Refining a nanobody against a PepSY domain protein

A surface rich in alanine and glycine gives a binder few side chains to grip. The site considered here, on a PepSY domain-containing protein from Xanthomonadales, mixed these small residues with a few greasy and charged ones, so a nanobody had to fit shallow contours while satisfying polar groups. Structures and outcomes alike were computed rather than measured, with each change in binding reflecting how well a variant's predicted interface was rated.

Target sequence: MKTTLTRGFALALSLAAGTALAQDAMTSAQVRAALADGGYTDVTDLEFKDGLWKADAKDPNGRKIDIRLDPATGRLYPDNAGATTLGEADIRAKLTAAGFTKIEDVKFDDGLWEAEADTKEGQRVDLKLDPQDGRVISQSRD

Starting nanobody: EVQLVESGGGLVQAGGSLRLSCVASGITSLSKGLAWYRQPPGNERDWVATISPSFILYADSVKGRFTVSRDNAKNTLYLQMNSLEPEDTATYYCWDQRRDIWGQGTLVTVSS

This is the structural model for those sequences.
Amino acid sequence: MKTTLTRGFALALSLAAGTALAQDAMTSAQVRAALADGGYTDVTDLEFKDGLWKADAKDPNGRKIDIRLDPATGRLYPDNAGATTLGEADIRAKLTAAGFTKIEDVKFDDGLWEAEADTKEGQRVDLKLDPQDGRVISQSRD
Amino acid sequence: EVQLVESGGGLVQAGGSLRLSCVASGITSLSKGLAWYRQPPGNERDWVATISPSFILYADSVKGRFTVSRDNAKNTLYLQMNSLEPEDTATYYCWDQRRDIWGQGTLVTVSS
Repeated sequence: MKTTLTRGFALALSLAAGTALAQDAMTSAQVRAALADGGYTDVTDLEFKDGLWKADAKDPNGRKIDIRLDPATGRLYPDNAGATTLGEADIRAKLTAAGFTKIEDVKFDDGLWEAEADTKEGQRVDLKLDPQDGRVISQSRD
Repeated sequence: EVQLVESGGGLVQAGGSLRLSCVASGITSLSKGLAWYRQPPGNERDWVATISPSFILYADSVKGRFTVSRDNAKNTLYLQMNSLEPEDTATYYCWDQRRDIWGQGTLVTVSS
């Protein structure tokens, strides 16, 4: 008979949805709790998109903002964060070191660094990066 | 004014353990959402662990070896580090997310 049993099973099982499901699993209730723990209120329009949770909220000073949460770390990114210690050159260097090429449209917007780039597999992606350490926190197809 | 102060760093042999502490100086309590980061020599600051009332998260590189916890009565954040490896050598920082303040760091050196 054919090689189906031998070839695919170990690889498919290592990529199996069970591990991915556990990795995806900050629930919307946990995200709302994380926002409340950060002092954010009046949370609306909570959705998961491009690897980040996003919502409208009021910050602790009562200002209306958009806010994102990285479910991998639980870190909150309010769009009214005005300061970053990183510059465009730092972001380009980090992306180059991570294997991205054709890096374009690097900008700081809504509290995050953003860029377009090609992955090492040649896929064009939109990136969002942490404003303090430049780590890629969101990657989505262009 | 709230300042965060880490302690408990030092030199330890591979396979050893250390417990780091982070306390707020001043009069306020630590926020509900707290994290540990580390900065290896010559590298960027990396996330290690986050603790909130609703969840605890760990970086893959430390899962099973490190445990984050807090003692609300002592207003202290802890990081228990077991089975230390040379790659764990770094300055460790606590972060209070709501206040967006960082401690000054405590150096951990793991010798082979």

Numbering runs sequentially along each chain, not by an antibody scheme. At the start, the binder's CDR2 lay against target residues M26, Q30, A34, D37, T73 and G74, while CDR3 reached G38, R75 and L76. Binder framework residue E44 formed a salt bridge with target K94. Every swap below was made in the binder, on the best design so far.

The first variant, G33R+L34M+R98L, was a far poorer predicted binder and was dropped. In CDR1, G33 had made no lasting contact, whereas arginine lay against target D37 and L76 and hydrogen-bonded to the G74 backbone. Binder K32 lost its contact with D37, though S54 gained hydrogen bonds to it. Position 34 stayed out of the interface, and CDR3 position 98 still touched target G38. These contacts did not explain so large a loss.

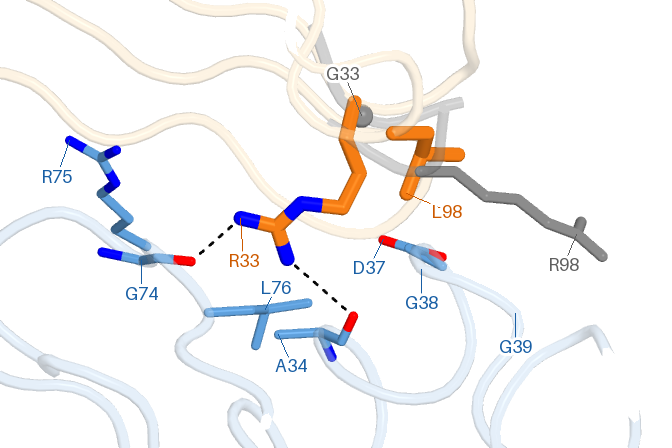
G33R and R98L near target D37, G38, G74 and L76, with old side chains gray, new ones orange and target residues blue. Dashes in these pictures mark polar contacts in a single prediction; only those that persist from model to model count as bonds in the text.

R98L alone left predicted binding about the same and was not kept. Arginine had rested against target G38, while leucine only grazed G38 and P60 as the binder shifted. The arginine therefore seemed dispensable, and the previous loss probably involved the CDR1 swaps.

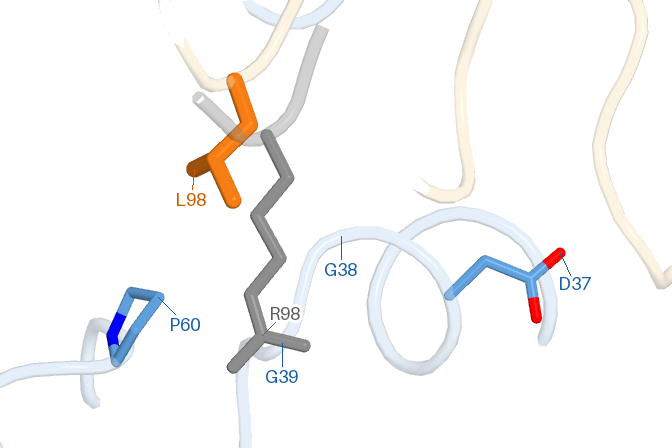
R98L beside target D37, G38, G39 and P60.

With S52T in CDR2, the modelled interface deteriorated. Threonine kept serine's hydrogen bond to target D37 and pressed more closely against that residue, but the binder moved. The extra methyl group may have been awkward to accommodate beside the aspartate.

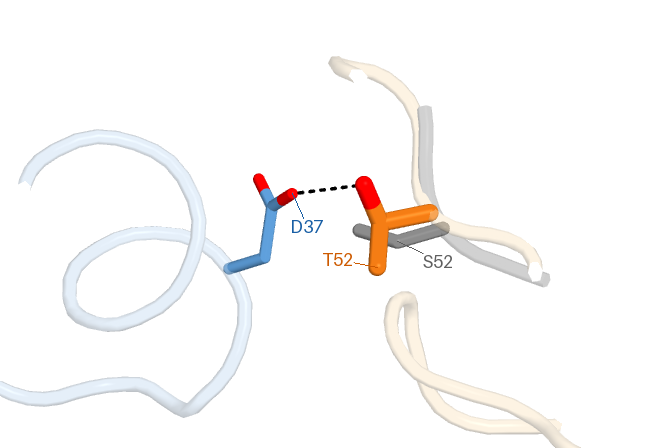
S52T next to target D37.

T50L+P53K+Q97R was predicted to diminish binding sharply, and the binder could no longer be placed reliably. Binder T50 had hydrogen-bonded to the target's T73 backbone, P53 had touched D37, and Q97 had lain against R75 and L76 while bonding to the L76 backbone. Leucine cannot make threonine's side-chain bond, and arginine would bring positive charge near target R75, but no single swap could be blamed.

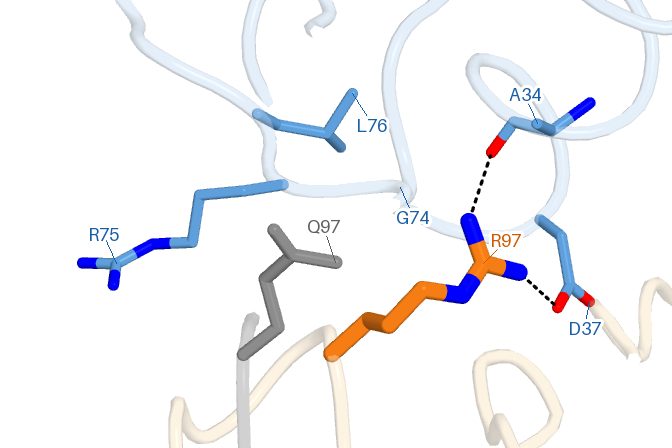
Q97R with target D37, G74, R75 and L76.

Q97I also made a much poorer predicted binder, with no dependable placement. Isoleucine has no amide with which to bond to the target's L76 backbone, and it branches close to the main chain. Since this CDR3 swap came alone, glutamine's reach and polar tip appeared important.

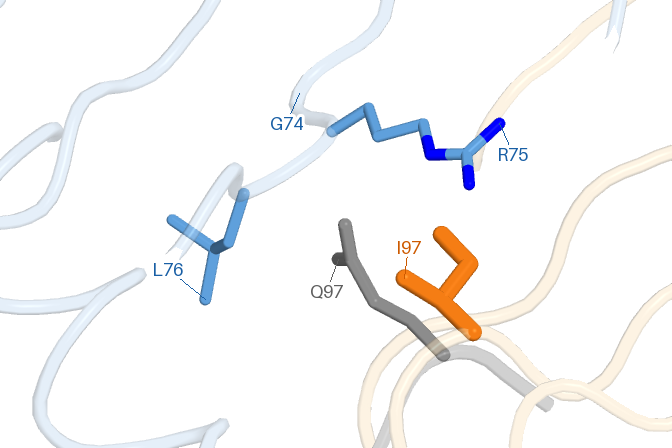
Q97I beside target G74, R75 and L76.

L57I, in CDR2, was predicted to diminish binding. Leucine had rested on target T73, and isoleucine touched M26 instead. The two are the same size and similarly greasy, which suggested that shape mattered here.

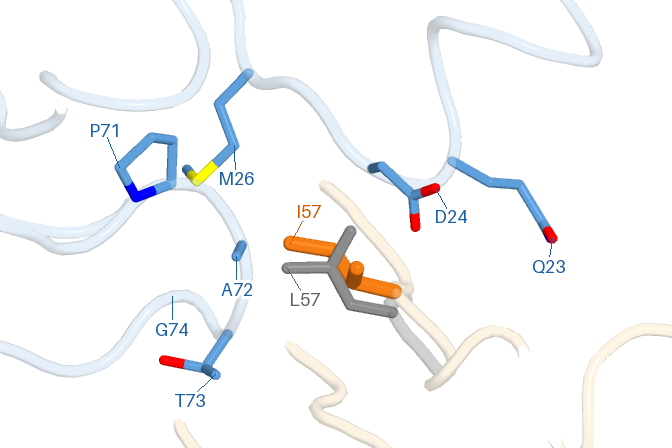
L57I near target M26, A72 and T73.

The modelled interface deteriorated with L57M too. Methionine kept the target T73 contact and added M26 and A72, while binder D60 came close to the similarly charged target D24. That repulsion, or the cost of ordering a flexible side chain, may have outweighed the wider contact.

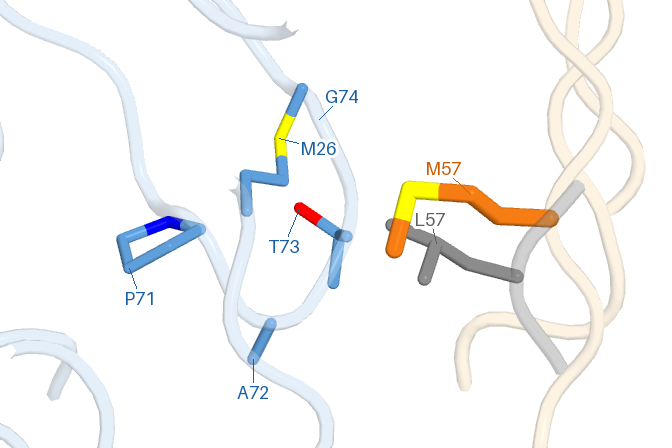
L57M against target M26, A72 and T73.

K32Q+F55W+L57F gave a far poorer predicted binder whose position on the target was uncertain. Binder K32 had touched target D37, F55 had covered M26, A34 and G74, and L57 had met T73. Enlarging two neighboring CDR2 side chains may have crowded the site, although removing a positive charge near D37 could also have contributed.

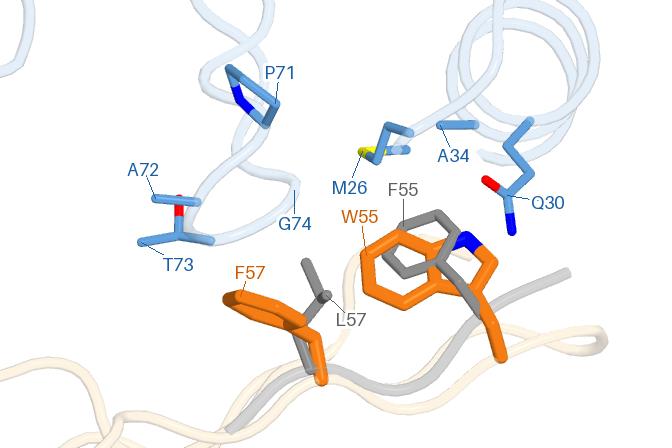
F55W and L57F, laid onto the earlier design's pose, near target M26, A34, T73 and G74.

S54Y was predicted to weaken binding. This CDR2 position kept its backbone hydrogen bond to target Q30, and the new ring reached target A33. However, the binder shifted, and its S52 and P53 both lost hold of target D37. The bulky ring seemed to gain one contact at its neighbors' expense.

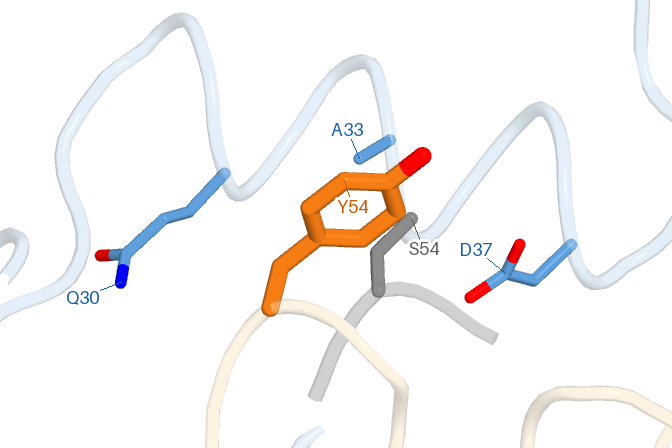
S54Y with target Q30, A33 and D37.

F55V yielded a poorer predicted binder. Valine made none of phenylalanine's contacts with target M26, A34 and G74, probably because it was too short. Binder S54 picked up contacts with target A33 and D37, but these apparently did not compensate for the uncovered hydrophobic patch.

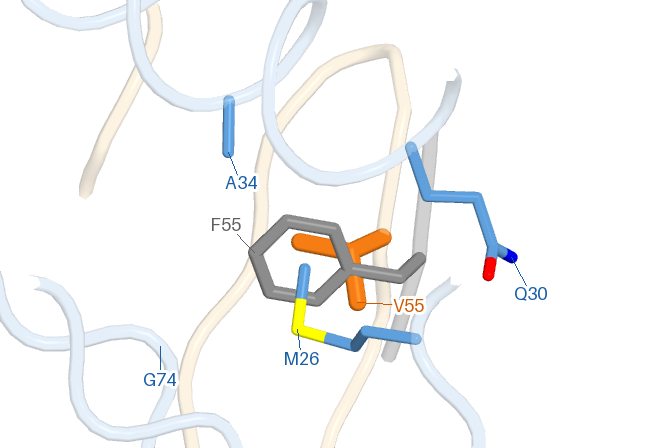
F55V near target M26, A34 and G74.

With F55W, the modelled interface again deteriorated. Tryptophan retained all of phenylalanine's partners and added target Q30, so lost contact was not the explanation. Taken with valine, this suggested that phenylalanine was about the size that the patch could hold. The starting nanobody remained the best design so far.

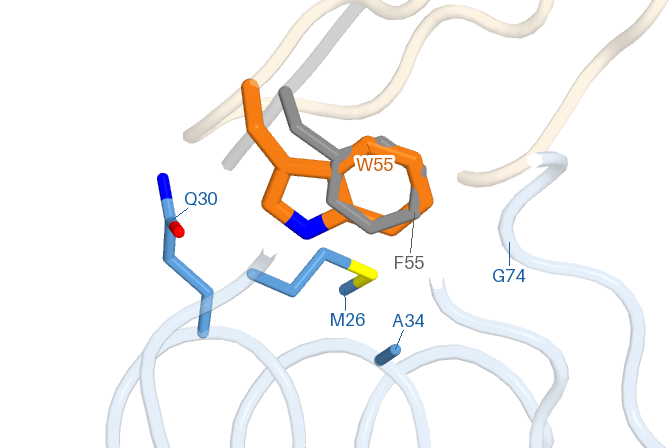
F55W against target M26, Q30, A34 and G74.

G33Y+P53N+D100N was predicted to boost binding and became the best design so far. Where glycine had offered nothing, Y33 spread across target A34, D37, G38, G74 and L76 and hydrogen-bonded to the G74 backbone. N53 kept proline's contact with D37 and added a backbone hydrogen bond to it, plausibly because it has the backbone NH that proline lacks. The binder shifted, and its S54 also bonded to D37. In CDR3, N100 gave up the aspartate's bond to target Q132. The gain could not be assigned to any one swap.

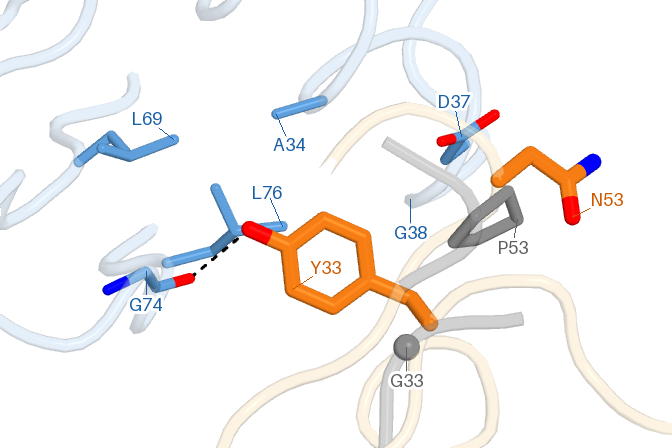
G33Y and P53N among target A34, D37, G38, G74 and L76.

Y33T, made on this new background, left predicted binding essentially unchanged, and tyrosine was retained. Threonine only brushed target D37, giving up the ring's broad contact and its hydrogen bond. As the binder resettled, its Q97 lost contact with target R75 and its R98 with G38, while framework Y37 bonded to R75. The tyrosine thus seemed less necessary than its footprint implied.

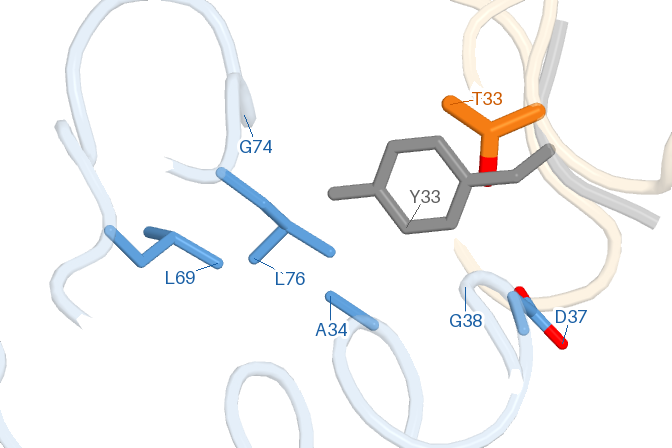
Y33T near target A34, D37, G74 and L76.

Y33M+Y58E+Q97E was a poorer predicted binder and was set aside. Methionine touched only target A34 and D37, and CDR2 position 58 lost a backbone hydrogen bond to target Q23. E97 still touched target L76 but lost the bond to its backbone and the R75 contact, despite carrying a charge opposite to arginine's. Glutamate cannot donate a hydrogen bond as glutamine does, which fitted the earlier losses at position 97, though the other swaps may have shared the cost.

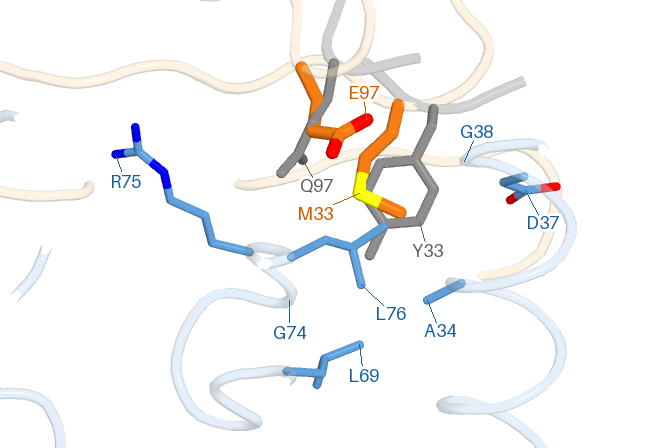
Y33M and Q97E with target A34, D37, R75 and L76.

With N53G, the modelled interface improved, and the swap was kept. Glycine preserved the backbone hydrogen bond to target D37 while giving up asparagine's side-chain contact. Binder S52 let go of D37, and S54 traded its backbone bond to D37 for close contact and hydrogen bonds with target Q30. Glycine's flexibility may have let CDR2 settle more comfortably against this helix.

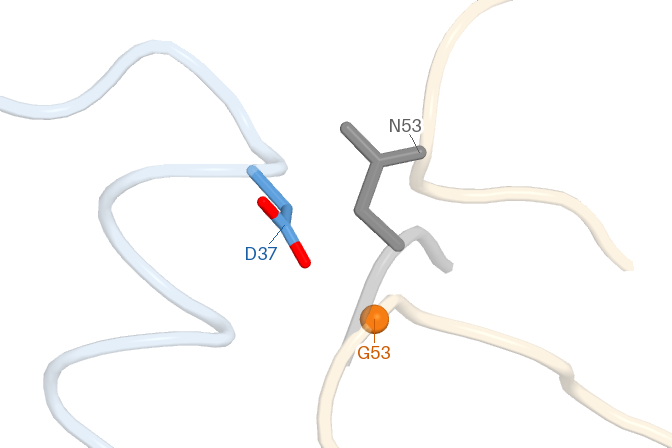
N53G beside target D37.

The best design overall carried G33Y+P53G+D100N. It was a far better predicted binder than the starting nanobody, and its interface was modelled with confidence.

Final nanobody: EVQLVESGGGLVQAGGSLRLSCVASGITSLSKYLAWYRQPPGNERDWVATISGSFILYADSVKGRFTVSRDNAKNTLYLQMNSLEPEDTATYYCWDQRRNIWGQGTLVTVSS

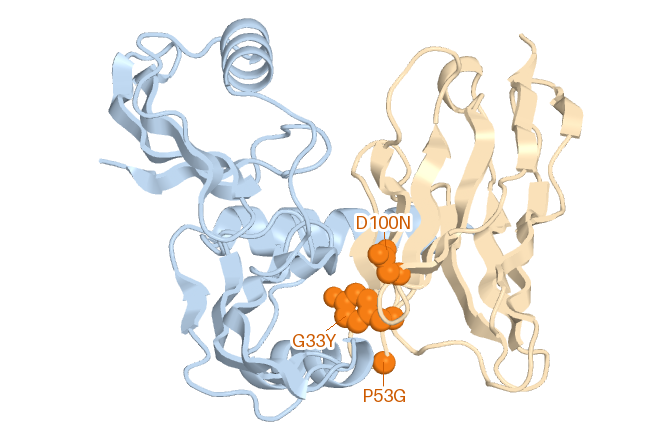
The final complex, with the target pale blue, the binder pale orange and side chains that differ from the start shown as orange spheres.

For this target, the predictions favored a compact CDR2 that hydrogen-bonds to the helix bearing Q30 and D37. That meant glycine at binder position 53, with its backbone bonded to D37, and serines at 52 and 54. They also favored closely matched hydrophobic side chains, with binder F55 over target M26, A34 and G74, and L57 against M26 and T73. In CDR3, glutamine at 97 was preferred for its hold on target R75 and the L76 backbone.

Binder Y33 covered a broad patch, but threonine was predicted to serve about as well, and position 98 tolerated leucine in the starting design. Binder E44, W47, T50 and W95 kept their contacts with target K94, T73 and R75, although none was tested alone. The predictions argued against extra bulk at 52 or 54, a smaller or larger side chain at 55, reshaping L57, and losing the amide at 97. Touching more of the target was not in itself enough to improve predicted binding.